# A minibinder for coatomer subunit gamma-2

Target, coatomer subunit gamma-2: MLINLSFSLTKDMTGKEDVYRGPAIRALCRITDGTMLQAIERYMKQAIVDKVSSVSSSALVSSLHMMKISYDVVKRWINEAQEAASSDNIMVQYHALGVLYHLRKNDRLAVSKMLNKFTKCGLKSQFAYCMLIRIASRLLRESEDG

Starting binder: GDDDDDDDRRRRRRRSLYRIIARLAFQLLRDLARASRDDDDDYRFFMRNDRRALRSVARIAARAFRYLKREDDQ

In silico complex, binder last:
Amino acid sequence: MLINLSFSLTKDMTGKEDVYRGPAIRALCRITDGTMLQAIERYMKQAIVDKVSSVSSSALVSSLHMMKISYDVVKRWINEAQEAASSDNIMVQYHALGVLYHLRKNDRLAVSKMLNKFTKCGLKSQFAYCMLIRIASRLLRESEDG
Amino acid sequence: GDDDDDDDRRRRRRRSLYRIIARLAFQLLRDLARASRDDDDDYRFFMRNDRRALRSVARIAARAFRYLKREDDQ
Repeated sequence: MLINLSFSLTKDMTGKEDVYRGPAIRALCRITDGTMLQAIERYMKQAIVDKVSSVSSSALVSSLHMMKISYDVVKRWINEAQEAASSDNIMVQYHALGVLYHLRKNDRLAVSKMLNKFTKCGLKSQFAYCMLIRIASRLLRESEDG
Repeated sequence: GDDDDDDDRRRRRRRSLYRIIARLAFQLLRDLARASRDDDDDYRFFMRNDRRALRSVARIAARAFRYLKREDDQ
């Protein structure tokens, strides 16, 4: 039953109808387990960099949830998240940065490099600026606490 | 000694983080001023959904500006 539903949702997420693709990704996220996550990885990577902002935004939000299921699988699409972080869409950029941060958050050096990179290249999203400022502030407080 | 090197490294990291915060805050304020003049859809969406974050960010930015001014005065 779950396999048939997952197959149907995978078909919708790769279909022509943009209105169905985003919702299908989000629904697939709710029922995915570790085995299924590996099976749909290719479609998730494609969705993250999709031209349609609602699709890529849905894929990035779902990636945050799927990271709890398998960090190692989601880590493999970090390059797609990096590409999406350059999006002209304010929510796609914001969610892409969220994915990149959470993949790196236990590596203080990697987070610092991320902050430097995006400070230099500029951002389209006011949400993203706020996120990066808060991240930098957290690193600063951690530095002060020792 | 090694203790002095660690303190210097920690001090440099703190200064670097404050500089990053100040630059991001300046870029944010510039972009908000531009968007406000244009009253575009992205500005309205942001102001509706993230006003509390702006107050938090403003406090963080003010601390960064004060820190960096003190460093310049010395």

All structures here were computed, and each change in binding reflects a model's assessment of the interface, not a measurement.

## The first helix and its hydrophobic contacts

The first round put glutamate in place of the binder's Ile20, which lay against target Leu115, and serine in place of Leu32, which met target Gln126. The pair was predicted to be strongly deleterious, and the starting design remained the baseline. The model could not place this variant reliably, perhaps because both nonpolar contacts had turned polar.

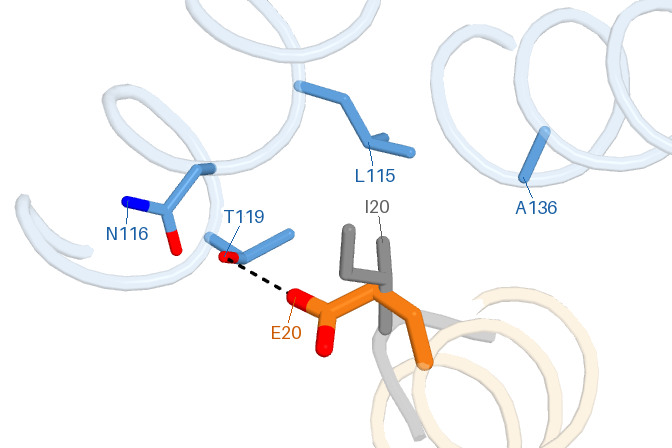
Glutamate in place of Ile20, with the old side chain gray, the new one orange, and target Leu115, Asn116, Thr119 and Ala136 blue. These views use one predicted model apiece and draw its polar contacts as dashes; some don't hold up in repeat predictions, and the text doesn't count them.

Round 2 tried asparagine in place of Ile20 and leucine in place of Arg14, which touched target Leu140 and formed a salt bridge with Glu144. A far weaker binder was expected. Again no trustworthy pose emerged. Polarity at position 20 was a shared suspect, though removing the salt bridge could also have mattered.

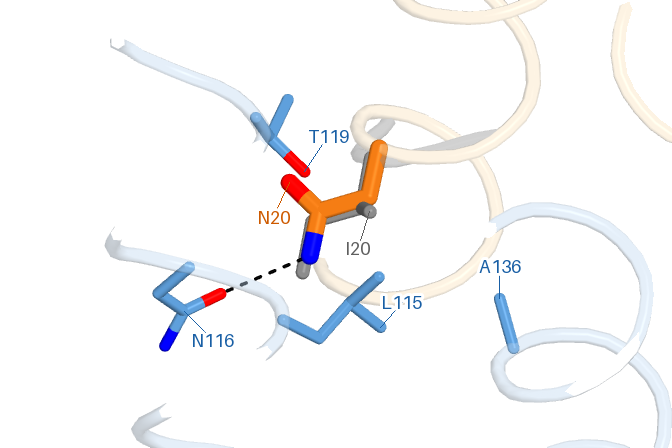
Asparagine in place of Ile20, near target Leu115, Asn116 and Thr119.

Round 3 introduced tryptophan in place of Leu24, nestled among target Thr119, Tyr129, Leu132 and Ile133, and tyrosine in place of Phe45, which rested on target Met91 and Phe127. This was computed to be highly unfavorable. Trp24 additionally reached Leu115, but Ile20 lost that contact and Tyr45 left Phe127. The bulky indole may have displaced its neighbors.

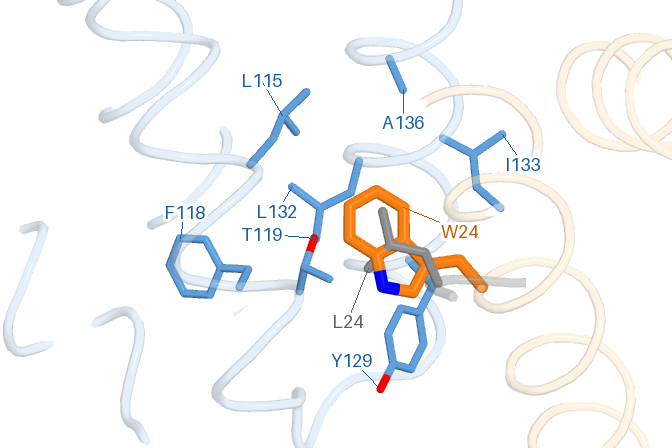
Tryptophan in place of Leu24, among target Leu115, Thr119, Tyr129, Leu132 and Ile133.

## The second helix, from target Phe127 to Ser137

Round 4 combined glutamine in place of Ala25, which grazed target Ile133, with leucine in place of Phe46, which covered target Gln126, Phe127 and Cys130. Binding was predicted to be severely impaired. Gln25 gained nothing, Leu46 fell short of Cys130, and Ile20 slipped off target Leu115.

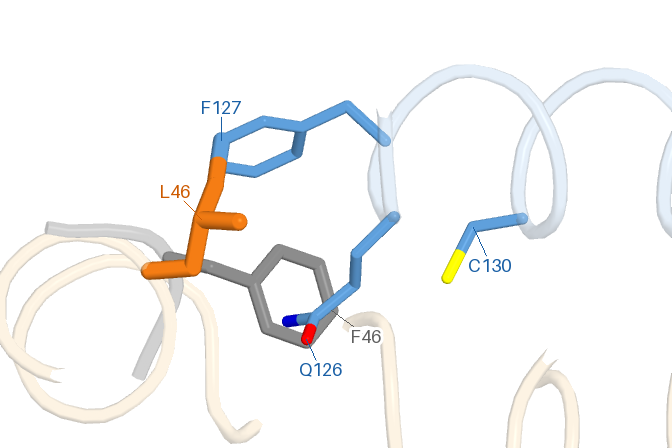
Leucine in place of Phe46, beside target Gln126, Phe127 and Cys130.

Round 5 tested isoleucine in place of Phe46, with leucine in place of Asn49, another neighbor of target Phe127. These changes were also predicted to be very deleterious. Leu49 kept its contact, but Ile46 missed Cys130, and binder Gln27 lost its hydrogen bond to the backbone of target Thr119. Both rounds suggested that position 46 needed the ring's reach, though neither isolated it.

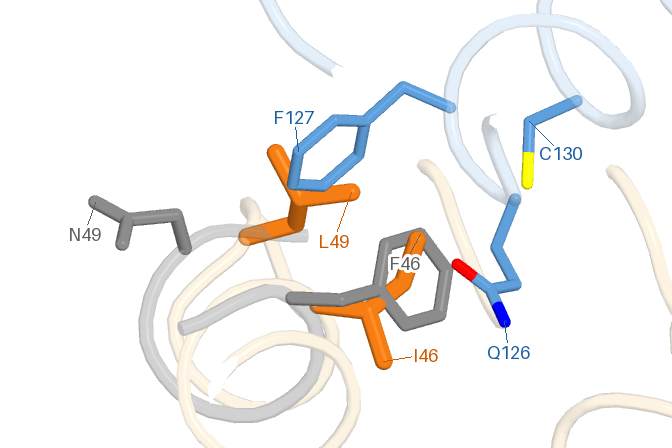
Isoleucine in place of Phe46 and leucine in place of Asn49, by target Gln126, Phe127 and Cys130.

In round 6 came leucine in place of Ala53, which skimmed target Arg134, and methionine in place of Ile60, which contacted target Ile133 and Ser137. The variant was expected to be a weaker binder. Leu53 reached target Cys130 and Arg134, but Met60 abandoned Ile133, a hydrophobic loss that may have outweighed the gain.

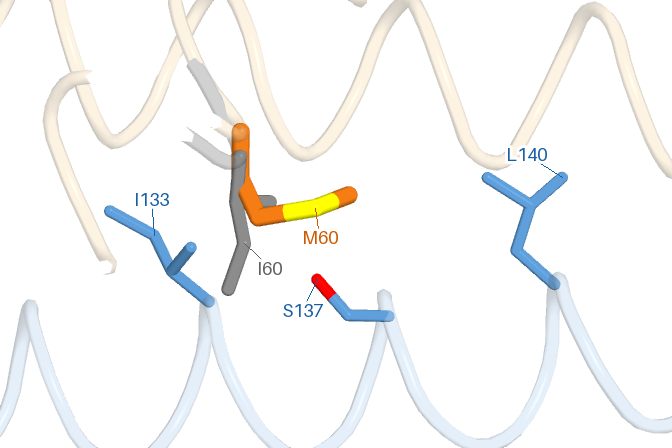
Methionine in place of Ile60, near target Ile133, Ser137 and Leu140.

## Around target Leu140, Thr119 and Arg134

Round 7 placed methionine in place of Leu17, which sat on target Ala136, Leu139 and Leu140, and tyrosine in place of Arg23, which hydrogen-bonded to the backbone of target Thr119. The outcome was computed to be sharply unfavorable. Met17 traded Leu140 for Leu115, and both position 23 and Gln27 lost their hydrogen bonds to Thr119, possibly loosening the helix.

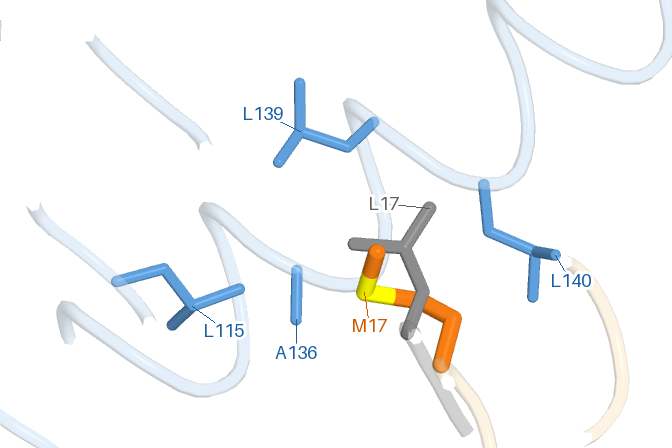
Methionine in place of Leu17, with target Leu115, Ala136, Leu139 and Leu140.

Round 8 used histidine in place of Tyr18, which leaned on target Leu140, and arginine in place of Ser56, which hardly reached target Arg134. The pair was predicted to be beneficial and became the baseline. His18 retained Leu140, while Arg56 lay along Arg134. Its long aliphatic stem may have offset repulsion from target Arg134 and Arg141.

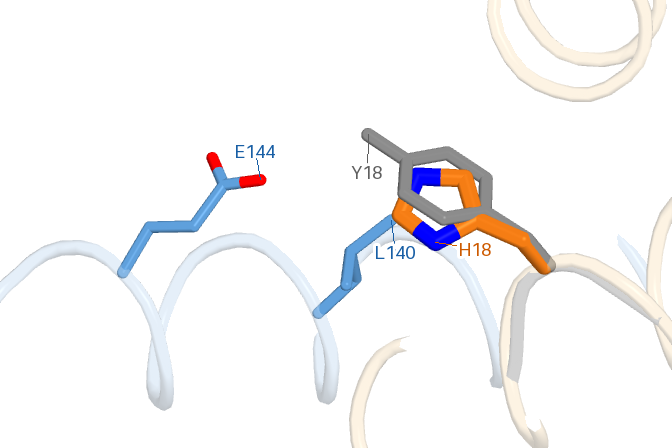
Histidine in place of Tyr18, next to target Leu140 and Glu144.

Round 9 brought asparagine in place of Arg10, at the fringe near target Ser143, and isoleucine in place of Leu24, in its pocket by target Tyr129 and Ile133. A much weaker binder was expected. Both kept their partners, so the contacts left this unexplained. Isoleucine's branching near the backbone may have fitted poorly.

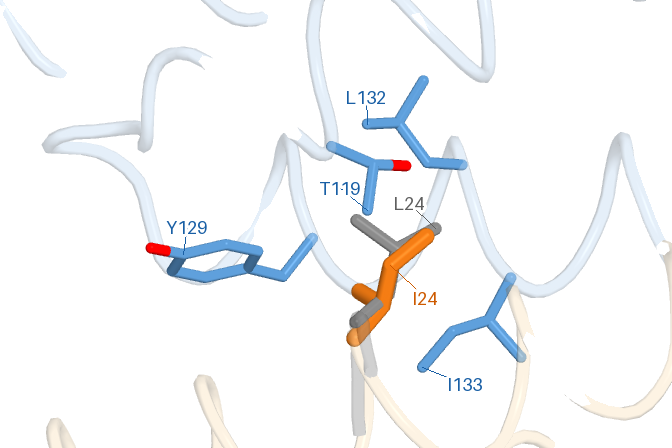
Isoleucine in place of Leu24, among target Thr119, Tyr129, Leu132 and Ile133.

Round 10 had threonine in place of Arg23, now simply resting on target Thr119, and alanine in place of Val57, which touched target Cys130, Ile133 and Arg134. The effect was predicted to be neutral, and the baseline stood. Thr23 still met Thr119. Ala57 lost Arg134, but binder Ala53 picked up Cys130, perhaps compensating.

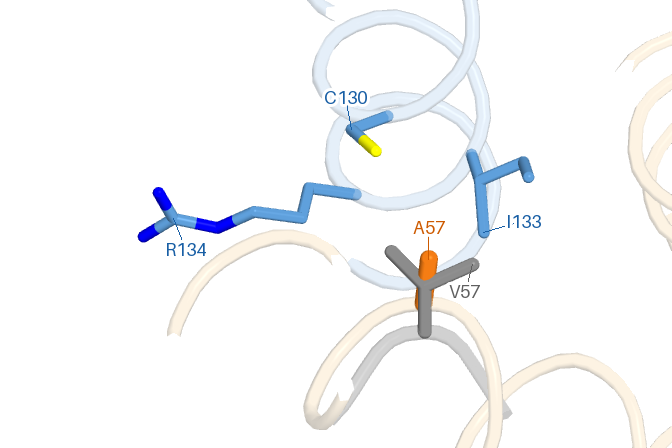
Alanine in place of Val57, facing target Cys130, Ile133 and Arg134.

## Along the faces of both helices

Round 11 paired glutamate in place of Ile21, which contacted target Ala136, with alanine in place of Leu28, which lay on target Gln126 and Tyr129. This was predicted to impair binding greatly. No dependable pose was found. Burying a charge and shrinking a hydrophobic contact were both plausible causes.

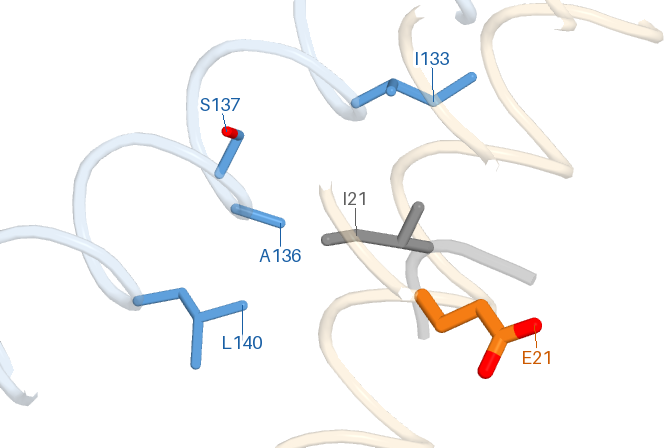
Glutamate in place of Ile21, overlaid on the earlier design's pose, near target Ile133, Ala136, Ser137 and Leu140.

Round 12 examined tryptophan in place of Phe45, against target Phe127, and threonine in place of Arg56, against target Arg134. The combination was computed to be unfavorable. Trp45 found no new partner, Thr56 scarcely reached Arg134, and binder Asp42 left target Ile90. Relieving the like-charge pairing apparently did not repay the lost packing.

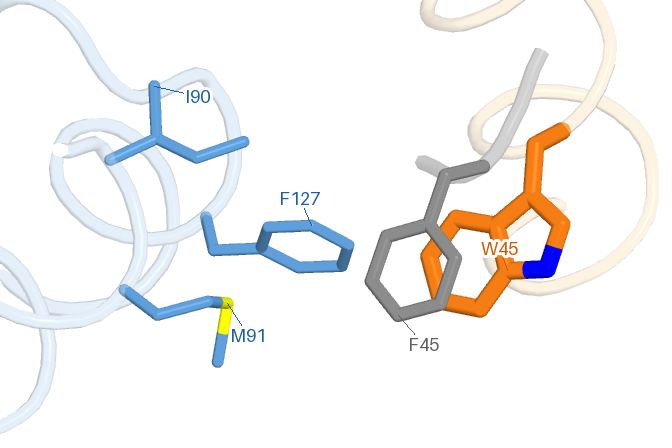
Tryptophan in place of Phe45, near target Ile90, Met91 and Phe127.

Round 13 set tyrosine in place of Leu17, on target Ala136, Leu139 and Leu140, and leucine in place of Asp31, which only brushed target Leu123, Gln126 and Tyr129. Binding was predicted to improve, and both changes entered the baseline. Tyr17 gave up Ala136 but kept both leucines, reached target Ser143 and hydrogen-bonded to Ser112. Leu31 settled against target Lys124, Gln126 and Tyr129. Nearby, Ile20 shifted from target Leu115 to Asn116 and Thr119, and Leu24 gained Phe118. Either change could have seated the helix more fully.

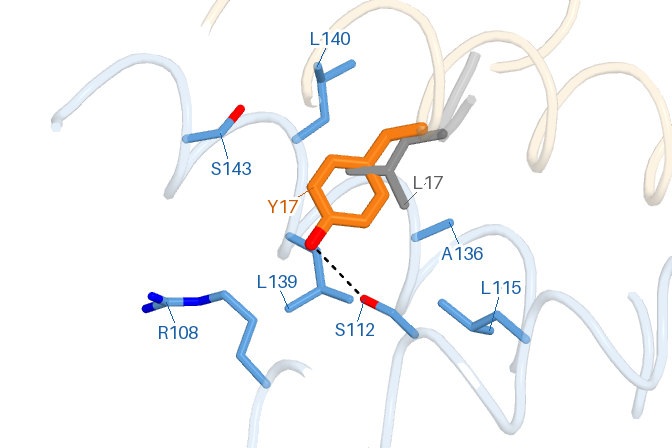
Tyrosine in place of Leu17, with target Ser112, Leu139, Leu140 and Ser143.

Round 14 involved tyrosine in place of Asn49, by now barely in contact with target Phe127, and glycine in place of Asp50, which lay against that ring. The variant was expected to be a stronger binder and was carried forward. Neither new residue did more than graze Phe127, so direct contacts offered little explanation. Removing a carboxylate beside the ring may have helped, and binder Ala53 now met target Cys130.

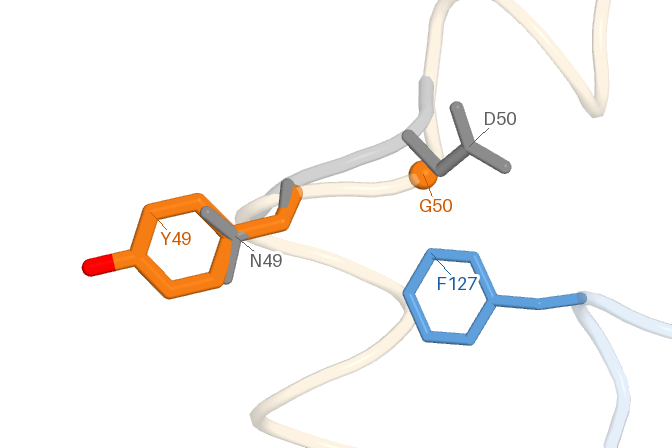
Tyrosine in place of Asn49 and glycine in place of Asp50, beside target Phe127.

## The target's loop, central pocket and rim

Round 15 joined phenylalanine in place of Leu31, on target Gln126 and Tyr129, with arginine in place of Leu54, just within reach of target Cys130. The result was predicted to be strongly deleterious. Phe31 spread onto target loop residues Lys124 and Ser125, and Arg54 hydrogen-bonded to Gln126. However, Phe46 lost Phe127 and Asp42 lost Ile90, suggesting that the added bulk disturbed the second helix.

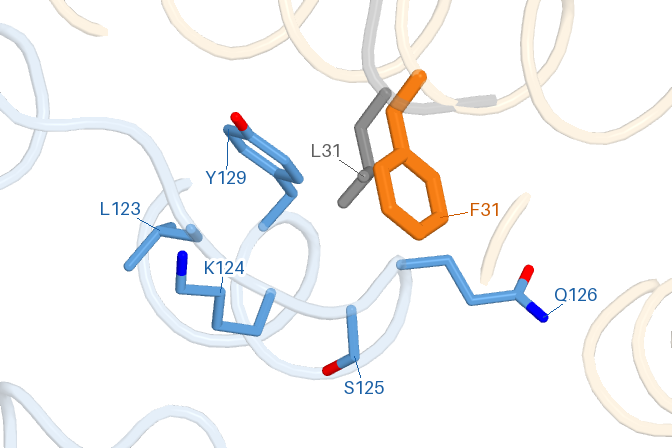
Phenylalanine in place of Leu31, along target Lys124, Ser125, Gln126 and Tyr129.

Round 16 offered phenylalanine in place of Leu24, enclosed by target Phe118, Thr119, Tyr129, Leu132 and Ile133, and glutamate in place of Arg56, on target Arg134. The pair was computed to make little difference and was not kept. Phe24 added Leu115, and Glu56 formed a salt bridge with Arg134. Unless the effects cancelled, the pocket tolerated a phenyl ring, and reach mattered more than charge at position 56.

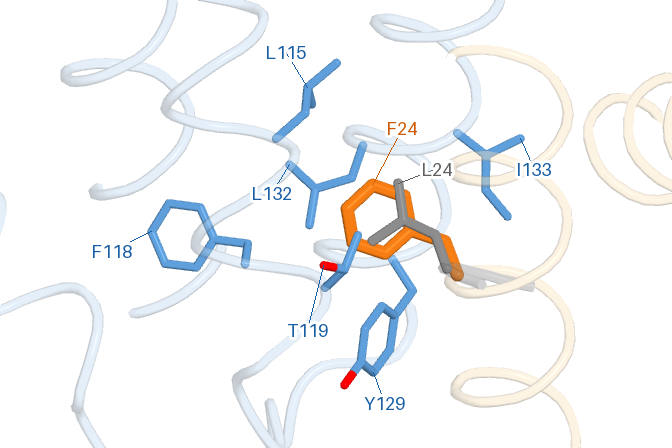
Phenylalanine in place of Leu24, among target Leu115, Phe118, Tyr129, Leu132 and Ile133.

Round 17 featured methionine in place of Arg13, which sat against the like-charged target Arg108, and aspartate in place of His18, on target Leu140. Predicted binding was essentially unchanged, so the baseline stayed. Met13 moved to target Ser143, and Asp18 nearly lost Leu140. Relieved repulsion may have balanced reduced packing.

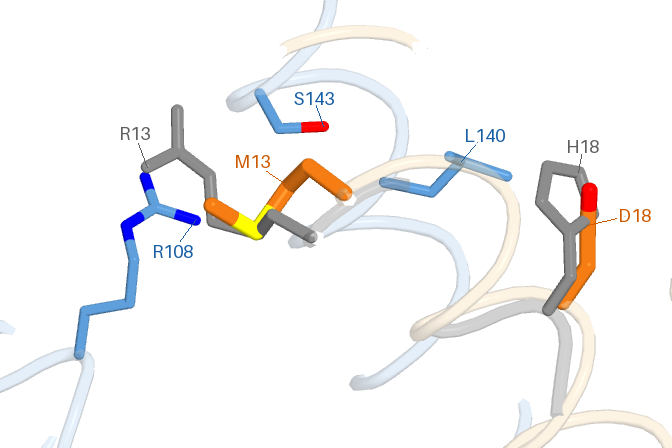
Methionine in place of Arg13 and aspartate in place of His18, near target Arg108, Leu140 and Ser143.

## What the target wants from a binder

The best design came from round 14 and carried Tyr17, His18, Leu31, Tyr49, Gly50 and Arg56. It was expected to be a far stronger binder than the start, with a confidently modelled interface.

Its sequence: GDDDDDDDRRRRRRRSYHRIIARLAFQLLRLLARASRDDDDDYRFFMRYGRRALRRVARIAARAFRYLKREDDQ

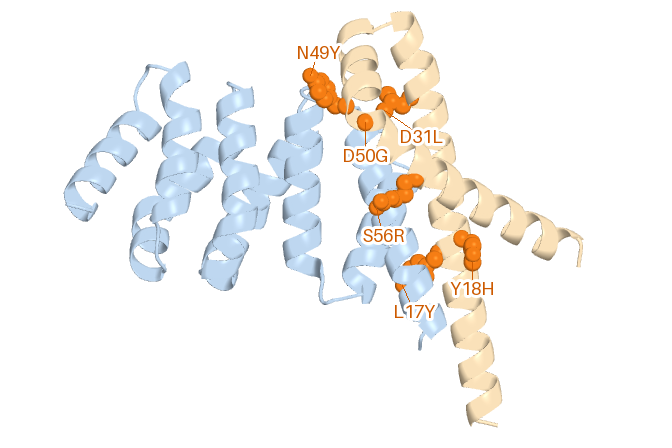
The final complex, with the target pale blue, the binder pale orange, and side chains differing from the start as orange spheres.

Because changes came in pairs, these preferences remained inferences. On the binder's first helix, the predictions favored nonpolar residues at 20, 21, 28 and 32, and leucine or perhaps phenylalanine at 24, in the pocket by target Tyr129 and Ile133. They also favored Tyr17 spanning target Ser112 and Leu140, with Leu31 against target Gln126 and Tyr129.

On the second helix, they favored phenylalanines at 45 and 46 around target Phe127, the Tyr49 and Gly50 pair, Ile60 on target Ile133, and a side chain of either charge at 56 long enough to reach target Arg134.

The predictions argued against polar residues at 20 and 21, tryptophan or isoleucine at 24, smaller aliphatic residues at 46, and added bulk that won local contacts while dislodging established ones.